The starting design was a 93-residue minibinder modelled against 3-ketoacyl-(acyl-carrier-protein) reductase.

Target sequence: MSLIKLLPVNVKSIYQSVAVVVPYFVERKSGVFLNTSSVAGTRVRPGQVFYGGTKGFLNTVTQGLAAEYGPQGLRFNSICPLRGKTGLLEMFSGVPDTPEERERFAQSVPLRRMSEPTDVANAAVYLASDEASFITGVNLPVDGGRLAV

Starting design: MDVEEIFKSGKVNVIFGFPADEDDDDDVEVKVYDLKKALKILKKLKKKAKPEELEDVEDMIAIIKKFKKIKGAAVNFHFINSEALRKVIEEEE

Predicted structure:
Amino acid sequence: MSLIKLLPVNVKSIYQSVAVVVPYFVERKSGVFLNTSSVAGTRVRPGQVFYGGTKGFLNTVTQGLAAEYGPQGLRFNSICPLRGKTGLLEMFSGVPDTPEERERFAQSVPLRRMSEPTDVANAAVYLASDEASFITGVNLPVDGGRLAV
Amino acid sequence: MDVEEIFKSGKVNVIFGFPADEDDDDDVEVKVYDLKKALKILKKLKKKAKPEELEDVEDMIAIIKKFKKIKGAAVNFHFINSEALRKVIEEEE
Repeated sequence: MSLIKLLPVNVKSIYQSVAVVVPYFVERKSGVFLNTSSVAGTRVRPGQVFYGGTKGFLNTVTQGLAAEYGPQGLRFNSICPLRGKTGLLEMFSGVPDTPEERERFAQSVPLRRMSEPTDVANAAVYLASDEASFITGVNLPVDGGRLAV
Repeated sequence: MDVEEIFKSGKVNVIFGFPADEDDDDDVEVKVYDLKKALKILKKLKKKAKPEELEDVEDMIAIIKKFKKIKGAAVNFHFINSEALRKVIEEEE
């Protein structure tokens, strides 16, 4: 996938999603909008410049929508997973994607492992739940602490 | 089910964005589904997804499965220029 095609989807889709869904949430004076972002939106790696830029756009828009629609009872948050895709390691680093290289990457993460889909899903469920009712405008890393180091 | 019907039911809205046309990368379409339909679409997409897309698809499936009790939420999945997603959605229509 080329970088050219990332820009329309990441930018236009959030605008259209807001346009489609938010009016119903505003009428009800309640709703939770949850966006899928990336650690790349905060800490960009070589080879991810424009991808990271599109996720940074999403992060800023999440904060802006939270501020604008909070008075109407809406919450807007994003989840920022750390990706450790097997094929991407070789593409960005120039080293073979082997068990040894995956372990080396995992050692850079404070919790010393790659994420699992359930890690992301648990965060999503929490942010969408009533237990997170005072949380809005957050771009939440699900990254094992990667951004802290 | 259209956006109004899903919203009135109080169920979670799952939002897919994708290229509207296989050759027009400036035109984006957004579709909204309930959890059941979204899961069906994602399972079909998993069979067609490129290796670099699989991690995202698996995360989305995990999210959908966990959203059983959540009401009034919208989850915006960013599928960047996935012709596979457009084709799966076309088959479901």

The binder's third strand paired with the target strand spanning V32 to T36. On one side, its first helix and first two strands met the target helix running through V9, S17 and F25. On the other, its third helix covered target P117 to A128 and formed salt bridges with target R83. All structures and binding outcomes described here were predicted, and none was measured. Each trial was compared with the parent, the best design up to that point.

Trial 1 introduced F7S in the first helix, where the phenylalanine lay against target Y24 and F25. In comparison to the parent, the variant showed no change in predicted affinity. Serine kept Y24, lost F25 and made a backbone hydrogen bond to target R28, suggesting that the aromatic ring was dispensable.

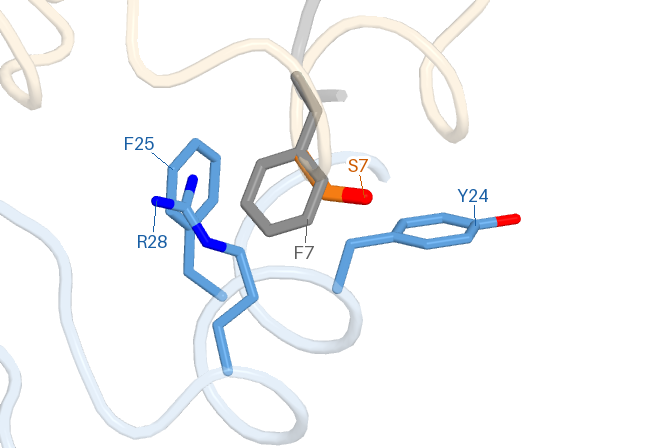
Close-up of F7S with target Y24, F25 and R28, showing the old side chain in gray, the new one in orange and target residues in blue. Each close-up shows one of several predicted models, with close polar atoms joined by dashes; the text counts only contacts that most of the models share.

Trial 2 made E52D in the third helix, at a glutamate with no stable target contact. Given this substitution, binding was expected to be unaltered. The aspartate only grazed target L88 and M91, nonpolar side chains that probably offered a carboxylate little.

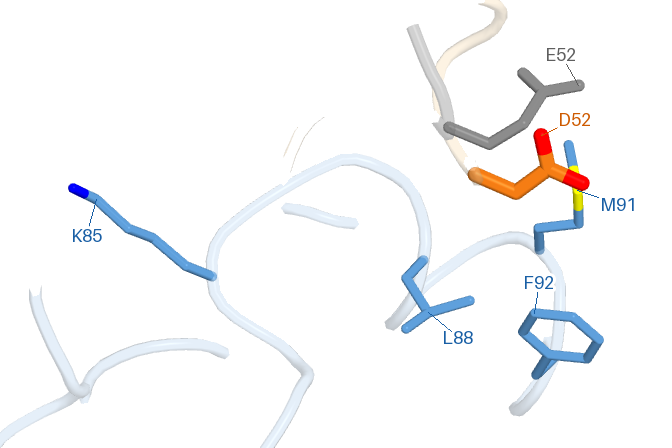
E52D with target K85, L88, M91 and F92.

Trial 3 tested N13T in the first strand, where the asparagine had no persistent contact with the target. With threonine there, the binder was predicted to be a tighter partner, and it became the parent. Threonine made no steady contact either, so the contacts did not explain the gain. Its β-branched side chain may have suited the strand better.

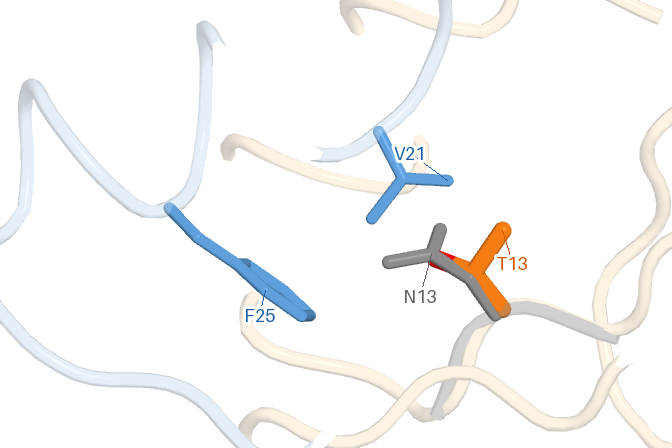
N13T with target V21 and F25.

Trial 4 made E22D at a loop residue that did not steadily engage the target. Computed affinity matched that of the parent. The aspartate was also unengaged, consistent with a neutral exchange of one free carboxylate for another.

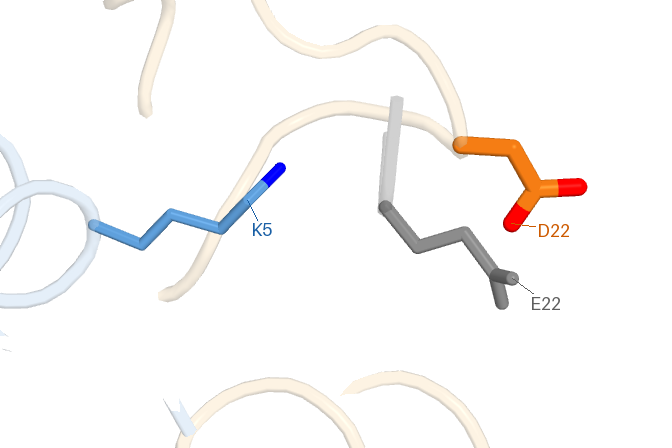
E22D with target K5.

Trial 5 introduced E58F in the third helix, where the glutamate brushed target P117. The model expected essentially the same binding. Phenylalanine settled against P117, a common pairing of rings, but this contact apparently added little.

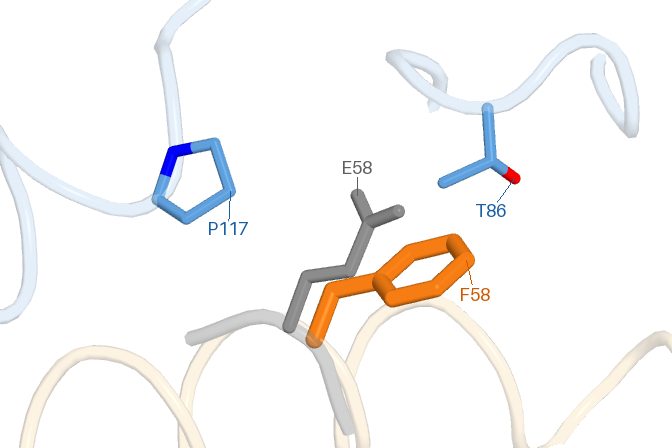
E58F with target T86 and P117.

Trial 6 tested A62T, one turn further along, at an alanine resting on target P117. The variant was predicted to be an unchanged partner. Threonine also reached target T118 and A121, while binder D59 lost target V120, so gains and losses may have cancelled.

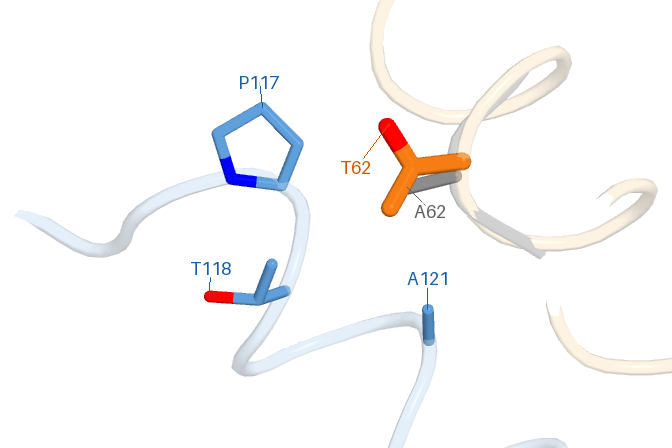
A62T with target P117, T118 and A121.

Trial 7 made D59E in the same helix, where the aspartate formed a salt bridge with target R83 and touched target V120. Relative to the parent, the variant gained predicted affinity and was carried forward. Glutamate kept both contacts and added target P117. The extra methylene plausibly let it cover more nonpolar surface while still reaching the arginine. Elsewhere, binder P19 and E22 engaged target K5, and binder I70 met target V125, which may also have contributed.

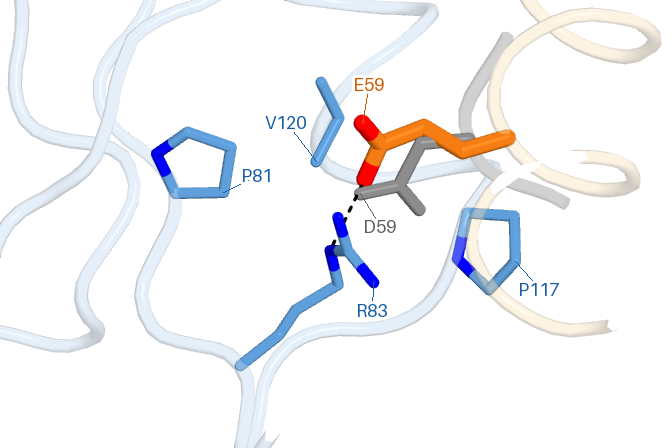
D59E with target P81, R83, P117 and V120.

Trial 8 introduced D25P at a loop aspartate in glancing contact with target P8. Given the proline, binding was expected to stay about the same. The ring lay against target I4 and K5, but binder P19 lost its own contact with K5 and binder E22 lost a hydrogen bond to it, possibly offsetting any benefit.

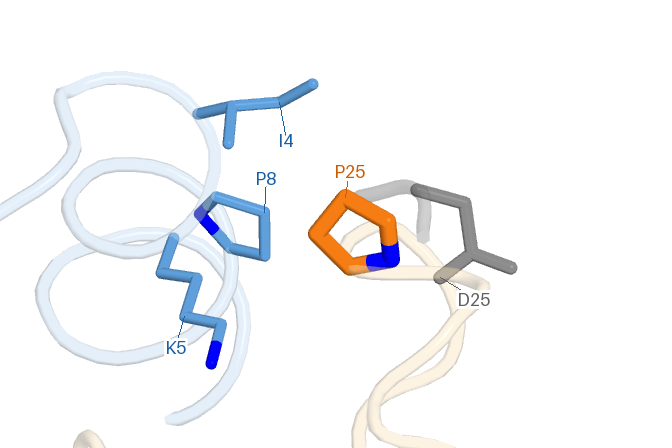
D25P with target I4, K5 and P8.

Trial 9 repeated E22D in the current parent, where the glutamate now made a salt bridge and a backbone hydrogen bond with target K5. The binder was predicted to be neither a tighter nor a looser partner. The shorter aspartate lost both interactions, implying that this loop contact contributed little.

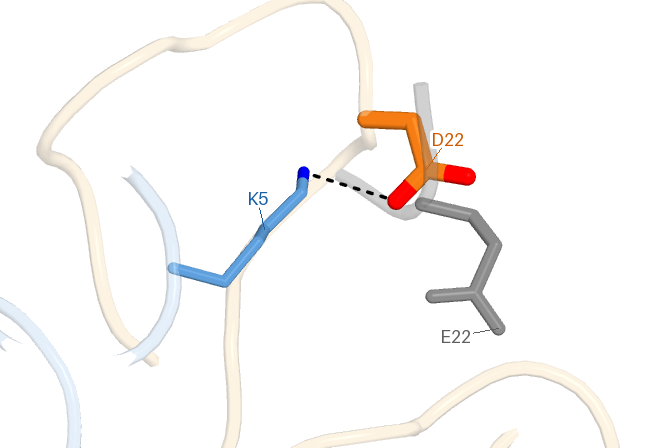
E22D with target K5.

Trial 10 made F18M in the first strand, where the phenylalanine only skimmed target V9. Modelled affinity was level with the parent's. Methionine touched V9 just as lightly, so the exchange of nonpolar side chains probably left the interface much as it was.

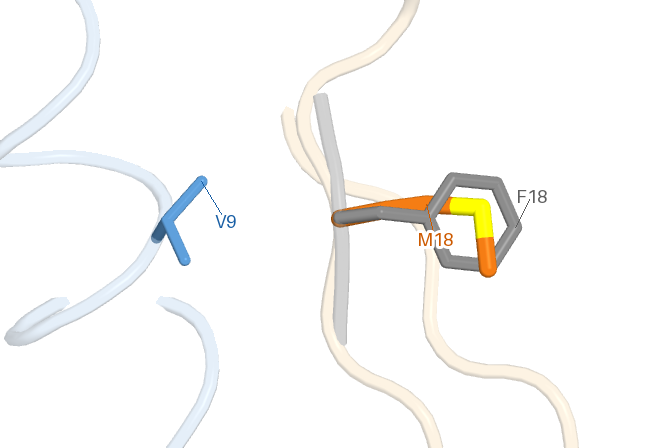
F18M with target V9.

Trial 11 tested F7Y, at a residue that now contacted target V21, Y24 and F25 and hydrogen-bonded through its backbone to target R28. No difference in binding was expected. Tyrosine kept Y24 but traded V21 and F25 for the more polar E27 and R28. As with serine, the position appeared tolerant.

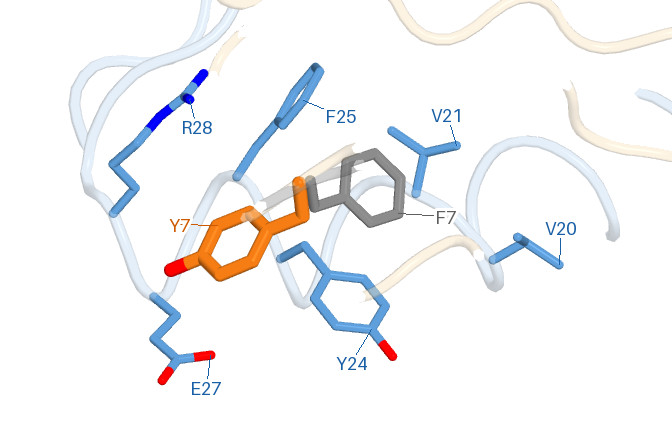
F7Y with target V20, V21, Y24, F25, E27 and R28.

Trial 12 introduced F67H in the third helix, where the phenylalanine sat among target L34, A124, V125 and A128. This binder was predicted to be a far looser partner. Histidine retained only A124 and V125, and binder V75 also lost target L34. The smaller, polar ring probably filled this hydrophobic site between target helix and strand poorly, with no hydrogen bond to repay its burial.

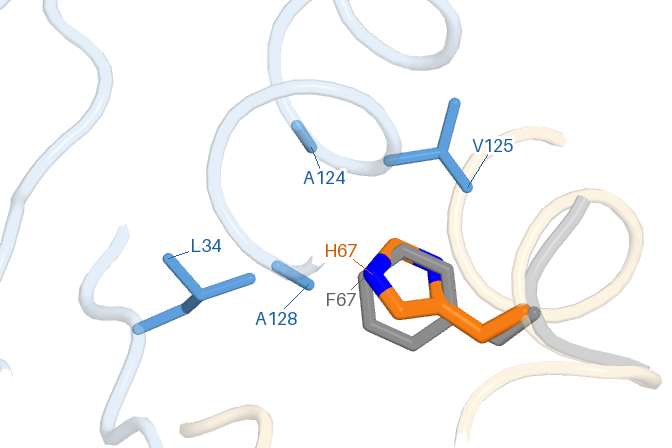
F67H with target L34, A124, V125 and A128.

Trial 13 made N76V in the third strand. The asparagine hydrogen-bonded to target S17 and N35, touched F33, and made backbone hydrogen bonds with L34 and T36. Compared with the parent, predicted affinity did not change. Valine lost the side-chain hydrogen bonds and the bond to T36, but lay against S17 and F33 and kept the pairing with L34. Nonpolar contact from a strand-favoring residue may have compensated.

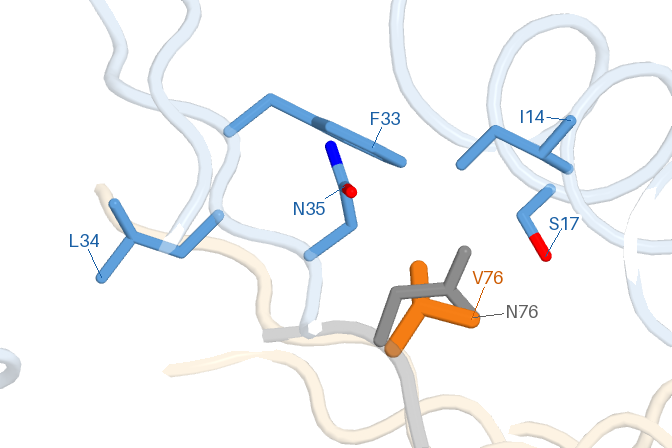
N76V with target I14, S17, F33, L34 and N35.

Trial 14 tested D25V at the loop aspartate that grazed target P8. The model again expected unaltered binding. Valine reached target I4, but as with proline, added nonpolar contact here seemed insufficient on its own.

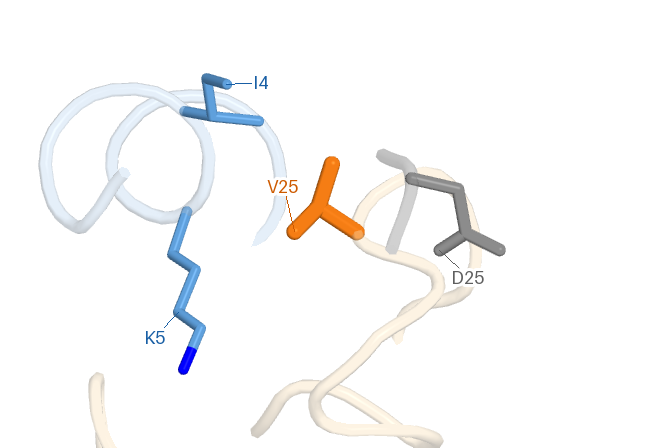
D25V with target I4 and K5.

Trial 15 combined F7L, D25P and H78N. In the parent, F7 contacted target V21, Y24, F25 and R28, and D25 brushed target P8. H78, at the end of the third strand, touched target V9 and hydrogen-bonded to N10. Together the substitutions were predicted to make a tighter partner, which became the parent. L7 kept all but F25, and P25 lay against target I4 and K5. N78 stayed against target V9 and hydrogen-bonded to its backbone and to S13. The compact amide may have suited these polar groups better than histidine did. However, D25P had been neutral alone and the other two were not tested singly, so no one substitution could be credited.

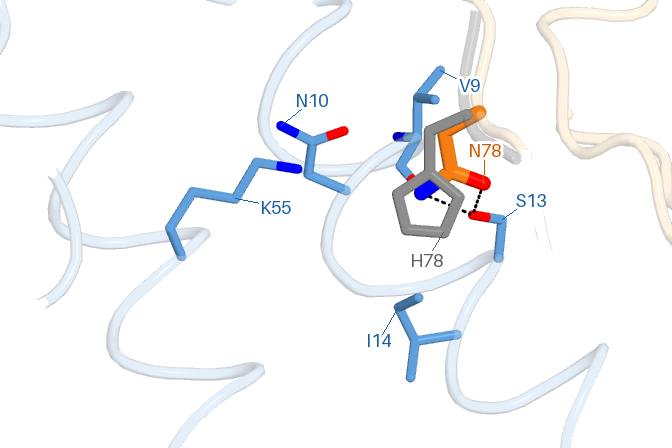
H78N with target V9, N10, S13, I14 and K55.

Trial 16 combined V28I, I63L and A74G. In the second strand, V28 contacted target P8, V9, K12 and S13, with a backbone hydrogen bond to Q16. In the third helix, I63 rested on target A121 and A124. In the third strand, A74 touched target V21, F25 and F33 and paired with the backbone of V32 and L34. The variant showed a large loss of predicted affinity. I28 and L63 preserved their predecessors' contacts, and I28 also lay against Q16, whereas G74 kept only the bond to V32. Removing the methyl group and making the paired strand more flexible was a likely cause, although A74G was not isolated.

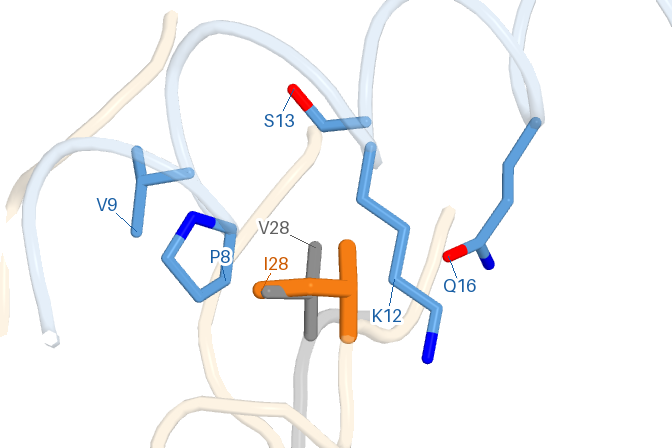
V28I with target P8, V9, K12, S13 and Q16.

Trial 17 introduced I80Y in the loop after the third strand, where the isoleucine met target K5, L6 and V9. Binding was expected to be about the same. Tyrosine kept L6 and V9, added target M1, N10 and L88, and formed hydrogen bonds with K5 and N10. The contacts did not explain why this wider footprint brought no gain.

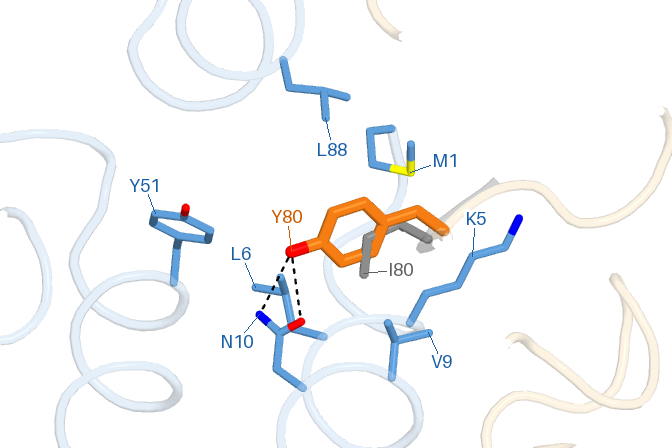
I80Y with target M1, K5, L6, V9, N10, Y51 and L88.

Trial 18 combined E52I, F67V and A74G. E52 now touched target G87 and shared a backbone hydrogen bond with it. F67 occupied the site formed by target L34, A124, V125 and A128, and A74 contacted target V21, F25 and F33 while pairing with V32 and L34. The resulting binder was predicted to be a much looser partner. I52 lay against target G87, L88 and M91 without the hydrogen bond, V67 reached only V125, and G74 again retained only the bond to V32. Lost hydrophobic contact at positions 67 and 74 would fit trials 12 and 16, but the individual effects could not be separated.

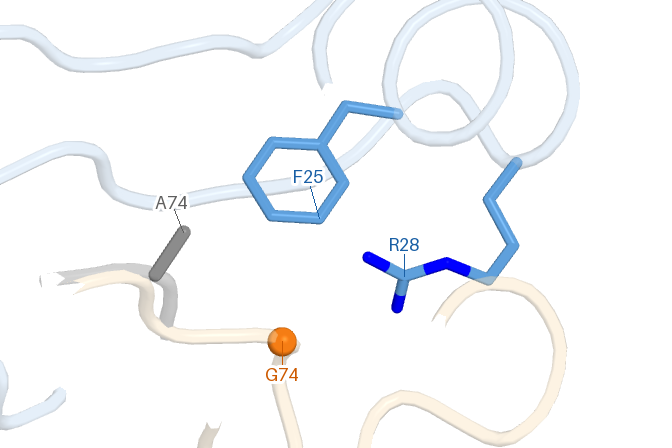
A74G with target F25 and R28, with the old binder superposed on the new pose.

The best design was that of trial 15, carrying F7L, N13T, D25P, D59E and H78N. It was predicted to bind far better than the starting design, and its interface was modelled with confidence.

Final design: MDVEEILKSGKVTVIFGFPADEDDPDDVEVKVYDLKKALKILKKLKKKAKPEELEDVEEMIAIIKKFKKIKGAAVNFNFINSEALRKVIEEEE

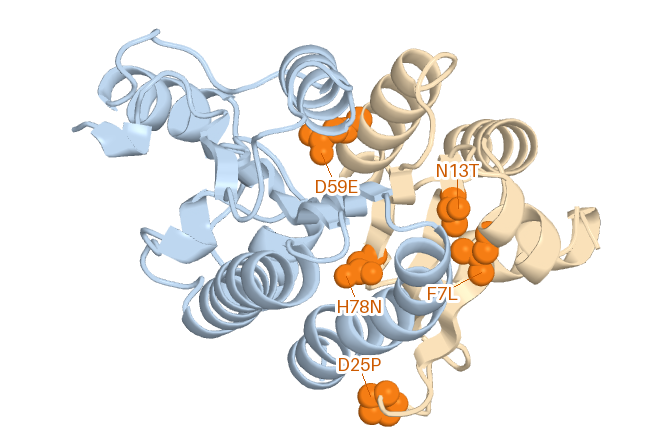
The final complex, with the target in pale blue, the binder in pale orange and side chains that differ from the start as orange spheres.

Overall, the predictions favored a binder strand paired with target V32 and L34 and flanked by well-fitted hydrophobic side chains. The clearest preference was for a large nonpolar residue, here phenylalanine, at binder position 67, facing target L34, A124, V125 and A128. Alanine at binder position 74, against target V21, F25 and F33, also appeared important, though the evidence came only from combined substitutions.

Glutamate was favored over aspartate at binder position 59, where it covered target P117 and V120; in the final model, only binder D56 still formed a salt bridge with target R83. Threonine was favored at binder position 13 despite making no steady contact. Asparagine at 78, facing target V9 and S13, was supported only together with leucine at 7 and proline at 25. Single substitutions at binder positions 7, 18, 22, 25, 52, 58, 62, 76 and 80 left predicted binding about the same, even when they added contacts. The changes the predictions argued against were a polar or smaller side chain at position 67 and, less certainly, glycine at position 74 in the paired strand.